# Designing a minibinder against a bacterial MarR family regulator

This site on a bacterial MarR family transcriptional regulator poses a mixed chemical problem. Its helices expose aromatic rings and methionines near charged side chains, so a binder has to cover greasy surface without stranding polar groups. Every structure and binding outcome below was computed, not measured.

Target sequence: MDKLSPWELWTLNFEFSMAVMAEVEPEVRALGLEMKEFFLLGKLDDHPYPAELARVLITPKPSITFMVKRMEAAGFVQRETEAGDLRRFRLTLTRSGRKAMEAARAILDDAFGRRLARISAGERAELARLLTRLMGERARPR

Starting 84-residue binder: MKRKYKNVKVKFIDDFDDLSDEDLKKLAEDLKYVIENYADDSEVRWLIWQAVIDRNPDGSVTFDFASEYEPFLKRIIRKYLKKR

Each round modified the incumbent, meaning the best design so far.

## Round 1: S42I and V52N

Binder S42, in helix 2, touched target F14, while V52, in strand 2, lay against target S63, F66 and M67. Together, S42I and V52N helped predicted binding greatly, and both were kept.

I42 reached target T11 as well as F14, and N52 hydrogen-bonded to target S63, including its backbone. Extra nonpolar coverage and a polar partner for the serine were both plausible contributors.

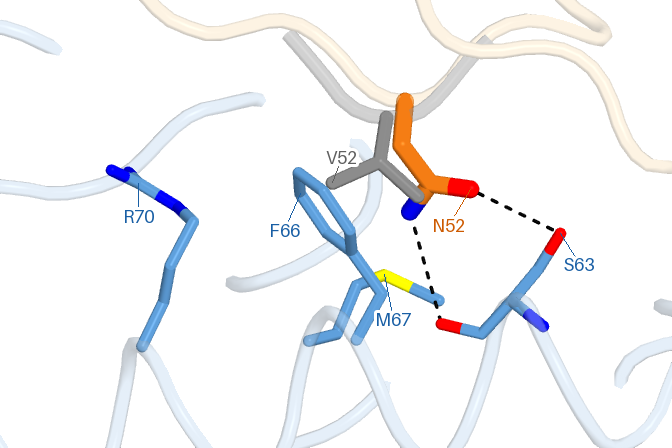
V52N beside target S63, F66, M67 and R70, with the old side chain gray, the new one orange and target residues blue. Throughout, dashed lines are the polar contacts of just the one model drawn; a bond that most other predictions lack is treated as absent in the text.

## Round 2: D14Y

Binder loop residue D14 rested on target P62. Following D14Y, the binder was predicted to bind far less tightly, so aspartate stayed. Tyrosine still touched P62, leaving the loss unexplained by contacts.

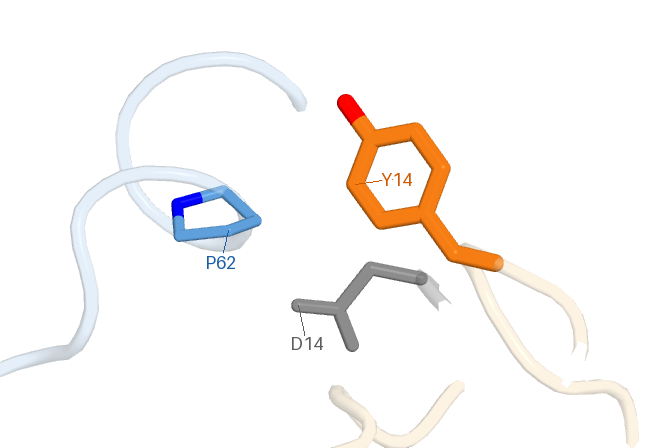
D14Y beside target P62.

## Round 3: I13L

Binder I13, in the same loop, contacted target P62, S63 and F66. Once I13L was made, the modelled interaction was strengthened, and leucine was carried forward.

It kept the same partners, so its different branching may simply have fitted better. Elsewhere, binder A51 gained a backbone hydrogen bond to target K36, while N52 lost its bond to the backbone of target S63.

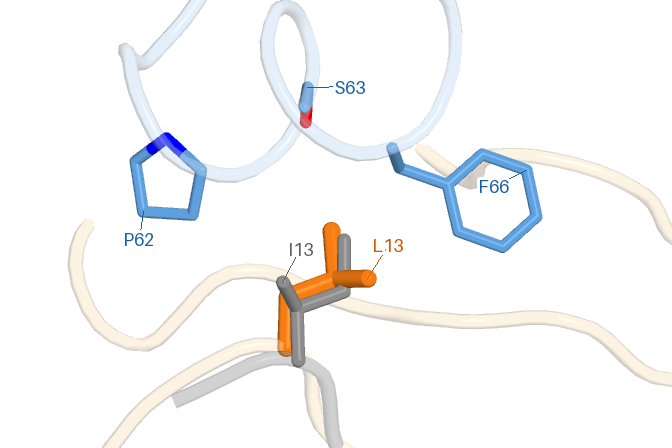
I13L against target P62, S63 and F66.

## Round 4: W49I

Binder W49, in helix 2, covered target M21, K36 and F39. With W49I included, predicted binding tracked the incumbent closely, and tryptophan was retained.

Isoleucine touched target M18 instead and preserved the backbone hydrogen bond to K36, suggesting that the large ring was dispensable.

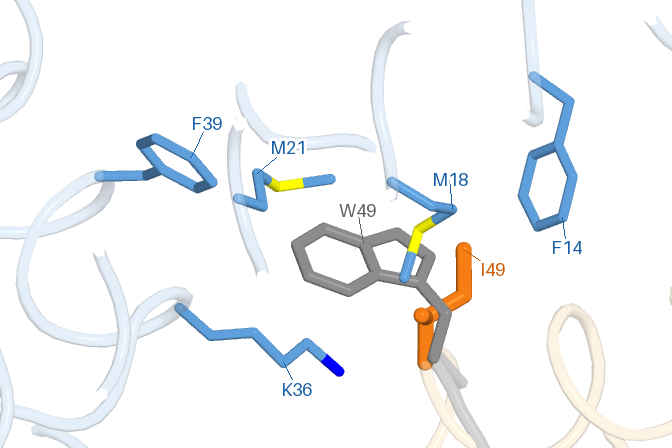
W49I among target F14, M18, M21, K36 and F39.

## Round 5: N52R

Next came N52R, replacing the binder asparagine that bonded to target S63 and touched F66. It hurt predicted binding badly and was dropped.

No reliable pose emerged. A long, charged side chain probably suited this spot poorly, given that the smaller valine and asparagine had both fitted.

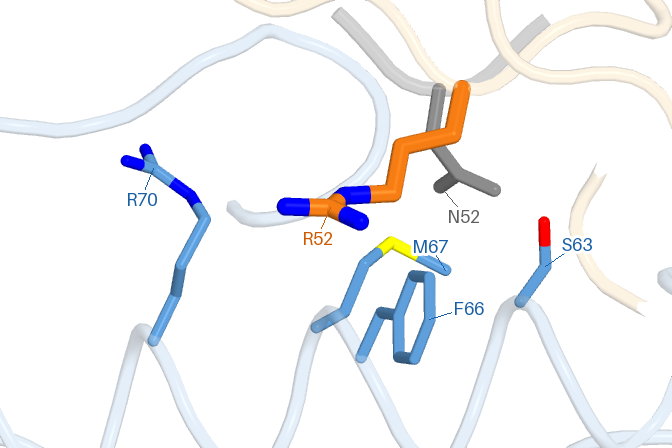
N52R with target S63, F66, M67 and R70.

## Round 6: L13I and I53L

Binder L13 sat on target P62, S63 and F66, while I53, in strand 2, grazed target E34, F66 and R70. After L13I and I53L, computed binding was weaker, and neither was kept.

I13 held the same partners, L53 contacted target E34, and binder W46 lost target W10. Undoing round 3 was the likelier cause, although the substitutions were not separated.

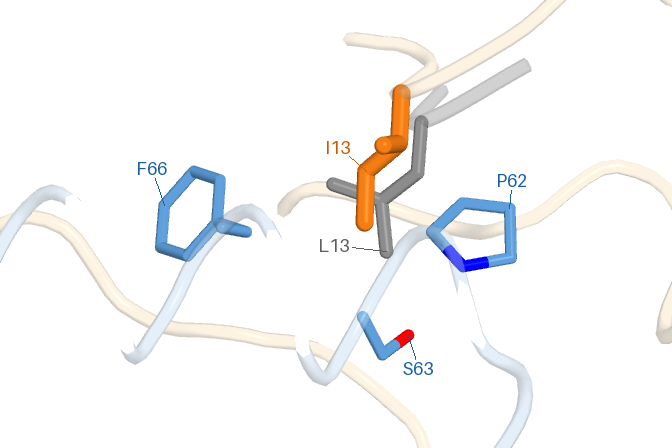
L13I against target P62, S63 and F66.

## Round 7: D14S and A51I

Binder D14 touched target P62, and loop residue A51 bonded through its backbone to target K36. Once D14S and A51I were made, the predicted interaction was severely undermined, and both were discarded.

The complex could not be modelled with confidence. Crowding near K36 was possible, but so was a cost from losing the aspartate.

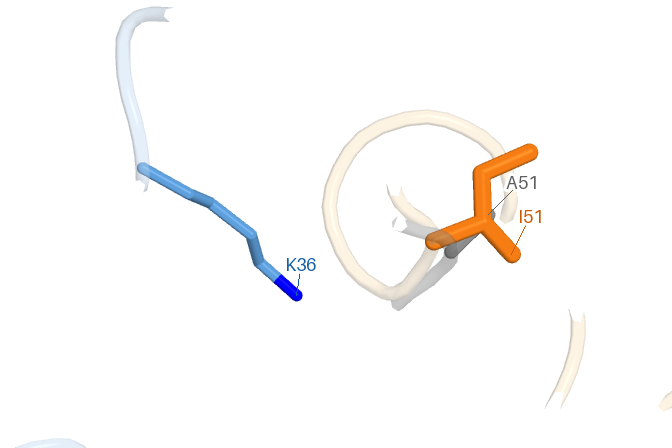
A51I beside target K36.

## Round 8: R45K and W46M

In helix 2, binder R45 leaned on target F14, and W46 on target W10 and F14. Carrying R45K and W46M, the binder was predicted to outbind the incumbent, which it replaced.

K45 only brushed F14, while M46 stayed against it. Slimmer side chains may have let the helix settle better, though the contacts showed no obvious gain.

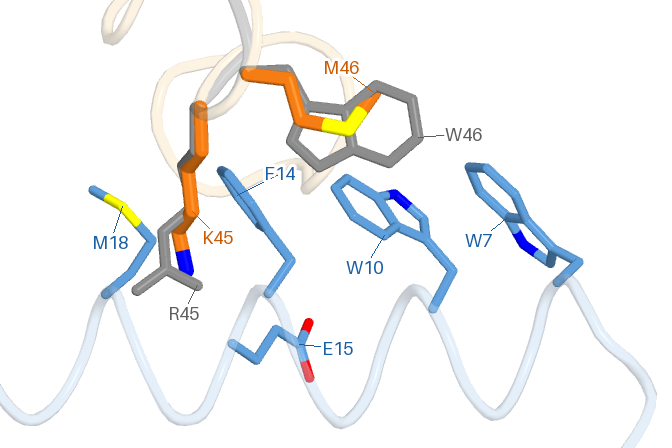
W46M and R45K near target W7, W10, F14, E15 and M18.

## Round 9: L13F and I53F

Consider L13F and I53F, at the binder positions touching target P62, S63 and F66, and target E34, respectively. The pair hurt predicted binding considerably and was rejected.

Both rings kept those partners, but binder D14 lost target P62 and binder D64 lost target F66. Added bulk may have disturbed the neighbors, outweighing gains such as binder M46 reaching target W7.

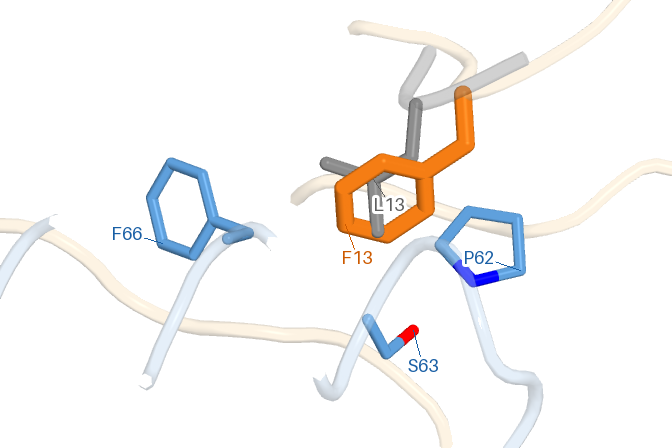
L13F against target P62, S63 and F66.

## Round 10: L13M and I53H

Binder L13 again started on target P62, S63 and F66, and I53 on target E34. Following L13M and I53H, expected binding was much weaker, so the incumbent stood.

The binder shifted, M13 lost F66, and H53 hardly reached E34. Binder R55 also lost its salt bridges to target E25 and E34, which probably added to the cost.

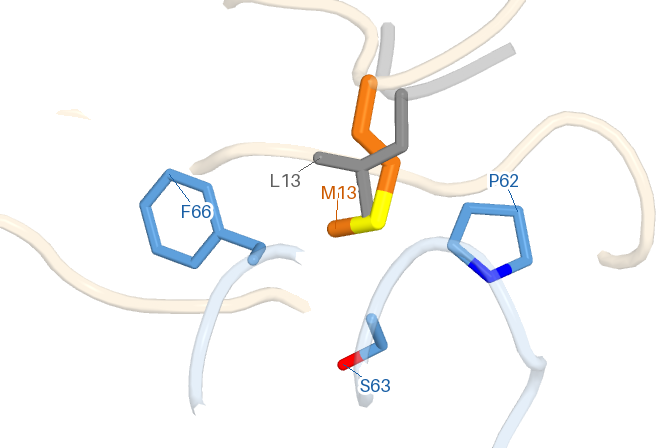
L13M near target P62, S63 and F66.

## Round 11: A51K

Binder A51 met target K36 through a backbone hydrogen bond. Once A51K was made, the modelled interaction was greatly undermined, and alanine stayed.

There was no dependable pose. Repulsion between the lysines was conceivable, but limited room would also account for the isoleucine variant in round 7.

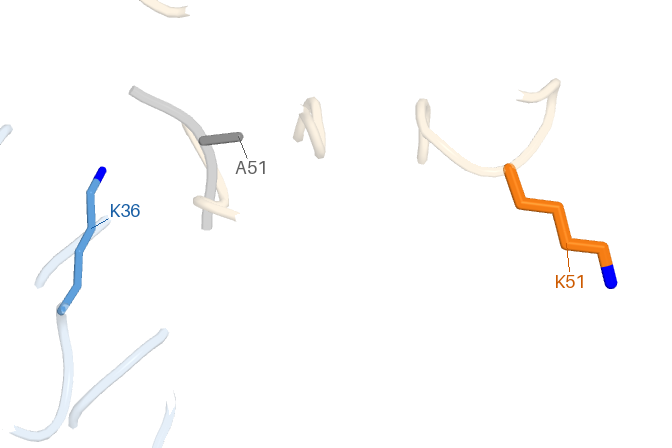
A51K laid onto the earlier design's pose, beside target K36.

## Round 12: R3K

Binder loop residue R3 had no lasting target contact. With R3K in place, predicted binding stayed close to the incumbent's, and the substitution was not adopted. Lysine made no lasting contact either, consistent with a conservative swap at the periphery.

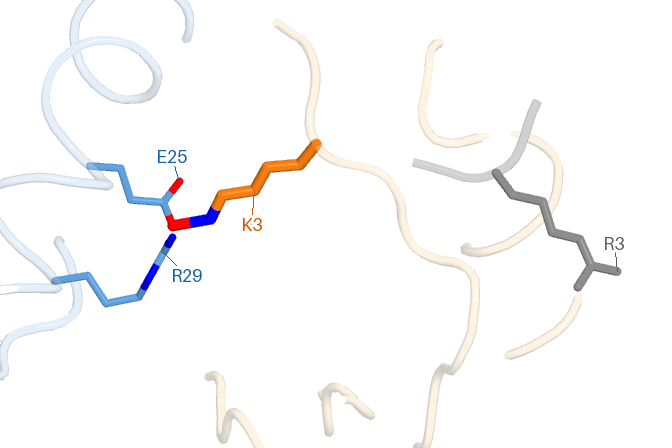
R3K, with the old binder laid onto the new pose, and target E25 and R29.

## Round 13: D17K

Then came D17K, at another binder loop position without a persistent target partner. It sharply hurt predicted binding and was dropped.

No trustworthy pose was found, and contacts offered no explanation. Reversing the charge may have disturbed the binder's own loop or its overall electrostatics.

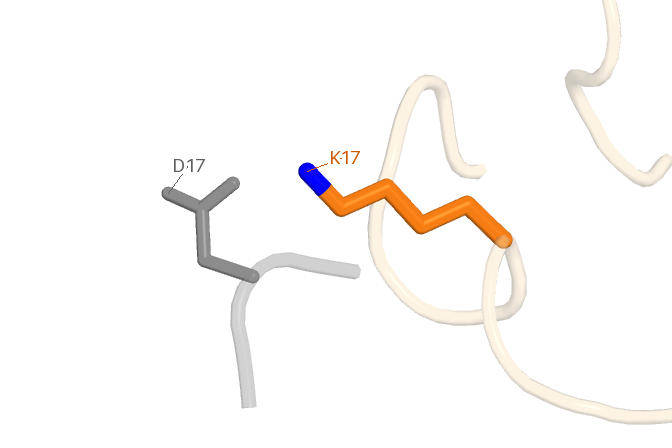
D17K laid onto the earlier design's pose, with no target residue close enough to draw.

## Round 14: I53P and D54G

In strand 2, binder I53 touched target E34, while D54 touched target F66 and formed a salt bridge with target R70. After I53P and D54G, the binder was predicted to hold far less tightly, and neither was kept.

Both positions lost their contacts and the pose moved. Proline lacks a backbone NH and glycine is very flexible, so the strand may have been destabilized.

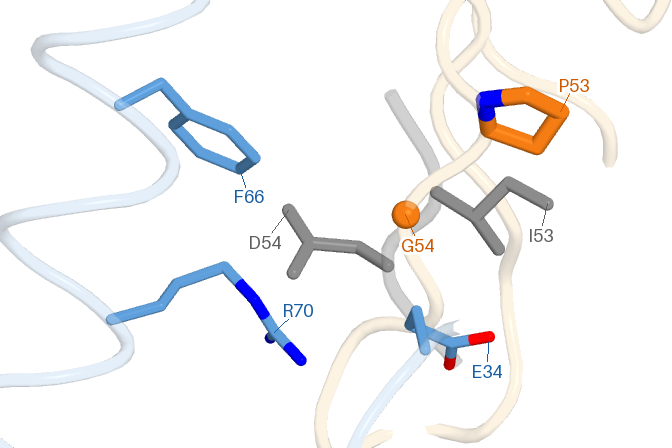
I53P and D54G with target E34, F66 and R70.

## Round 15: Q50M and I53L

Binder Q50, in helix 2, made a backbone hydrogen bond to target K36, and I53 contacted target E34. Once Q50M and I53L were made, the computed interaction was essentially preserved, and the incumbent remained.

M50 kept the bond, as a backbone contact would allow, while L53 skimmed target E34, F66 and R70. This apparent tolerance of leucine pointed further toward L13I as the problem in round 6.

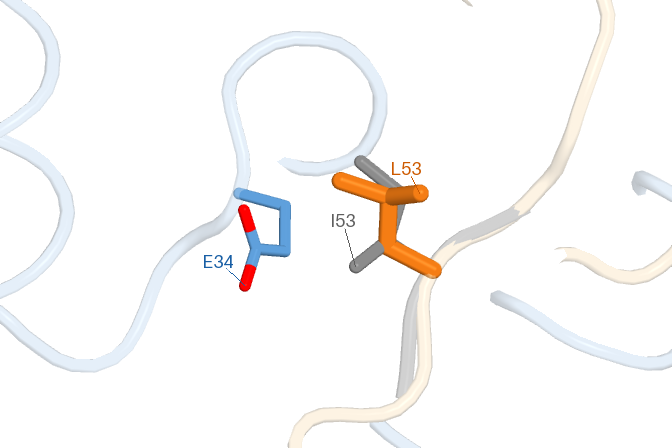
I53L beside target E34.

## Round 16: D54E and D64H

Binder D54 paired with target R70, and both it and D64, in strand 3, touched target F66. With D54E and D64H included, the binder was predicted to outbind the incumbent, and both were kept.

E54 made only glancing contact with F66 and R70, H64 lay against F66, and binder M46 reached target W7. Histidine may have suited the aromatic ring better than a carboxylate did, but neither substitution was tested alone.

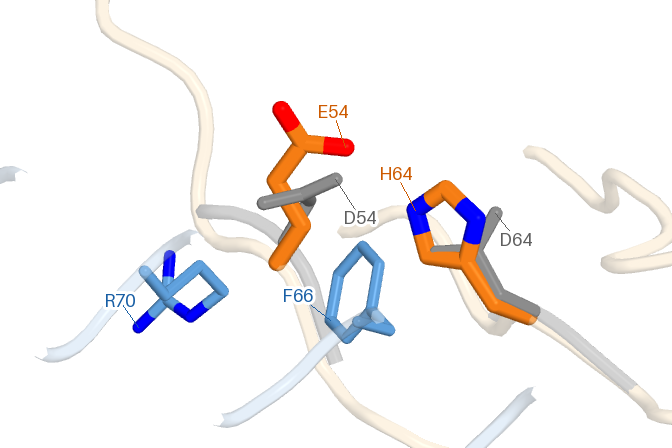
D54E and D64H near target F66 and R70.

## What this target wants

The round 16 design was the overall best, with a confidently modelled interface and far better predicted binding than the start. It carried I13L, S42I, R45K, W46M, V52N, D54E and D64H.

Final sequence: MKRKYKNVKVKFLDDFDDLSDEDLKKLAEDLKYVIENYADDIEVKMLIWQANIERNPDGSVTFHFASEYEPFLKRIIRKYLKKR

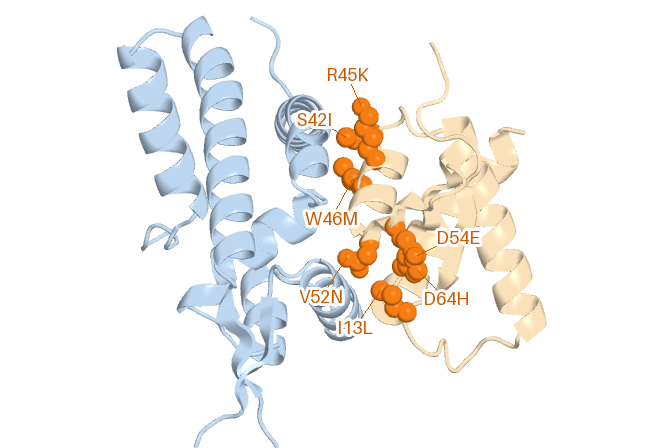
The final complex, with the target pale blue, the binder pale orange and side chains that differ from the start as orange spheres.

The predictions favored nonpolar coverage of target W7, W10 and F14, shared between binder I42 and M46, with K45 pairing with target E15. Binder position 49 accepted tryptophan or isoleucine, and the backbone of positions 49 to 51 held target K36.

Around target P62, S63 and F66, they favored binder leucine at 13, aspartate at 14, a small hydrogen-bonding asparagine at 52 and histidine at 64, the last alongside glutamate at 54. Binder position 53 tolerated isoleucine or leucine. Binder R55 bridged target E25 and E34, and A66, E68 and Y69 covered target P60, though these four were never varied.

The predictions disfavored enlarging binder A51, arginine at 52, tyrosine at 14 and lysine at 17. They also disfavored the phenylalanine or methionine–histidine pairs at 13 and 53, and proline with glycine in strand 2.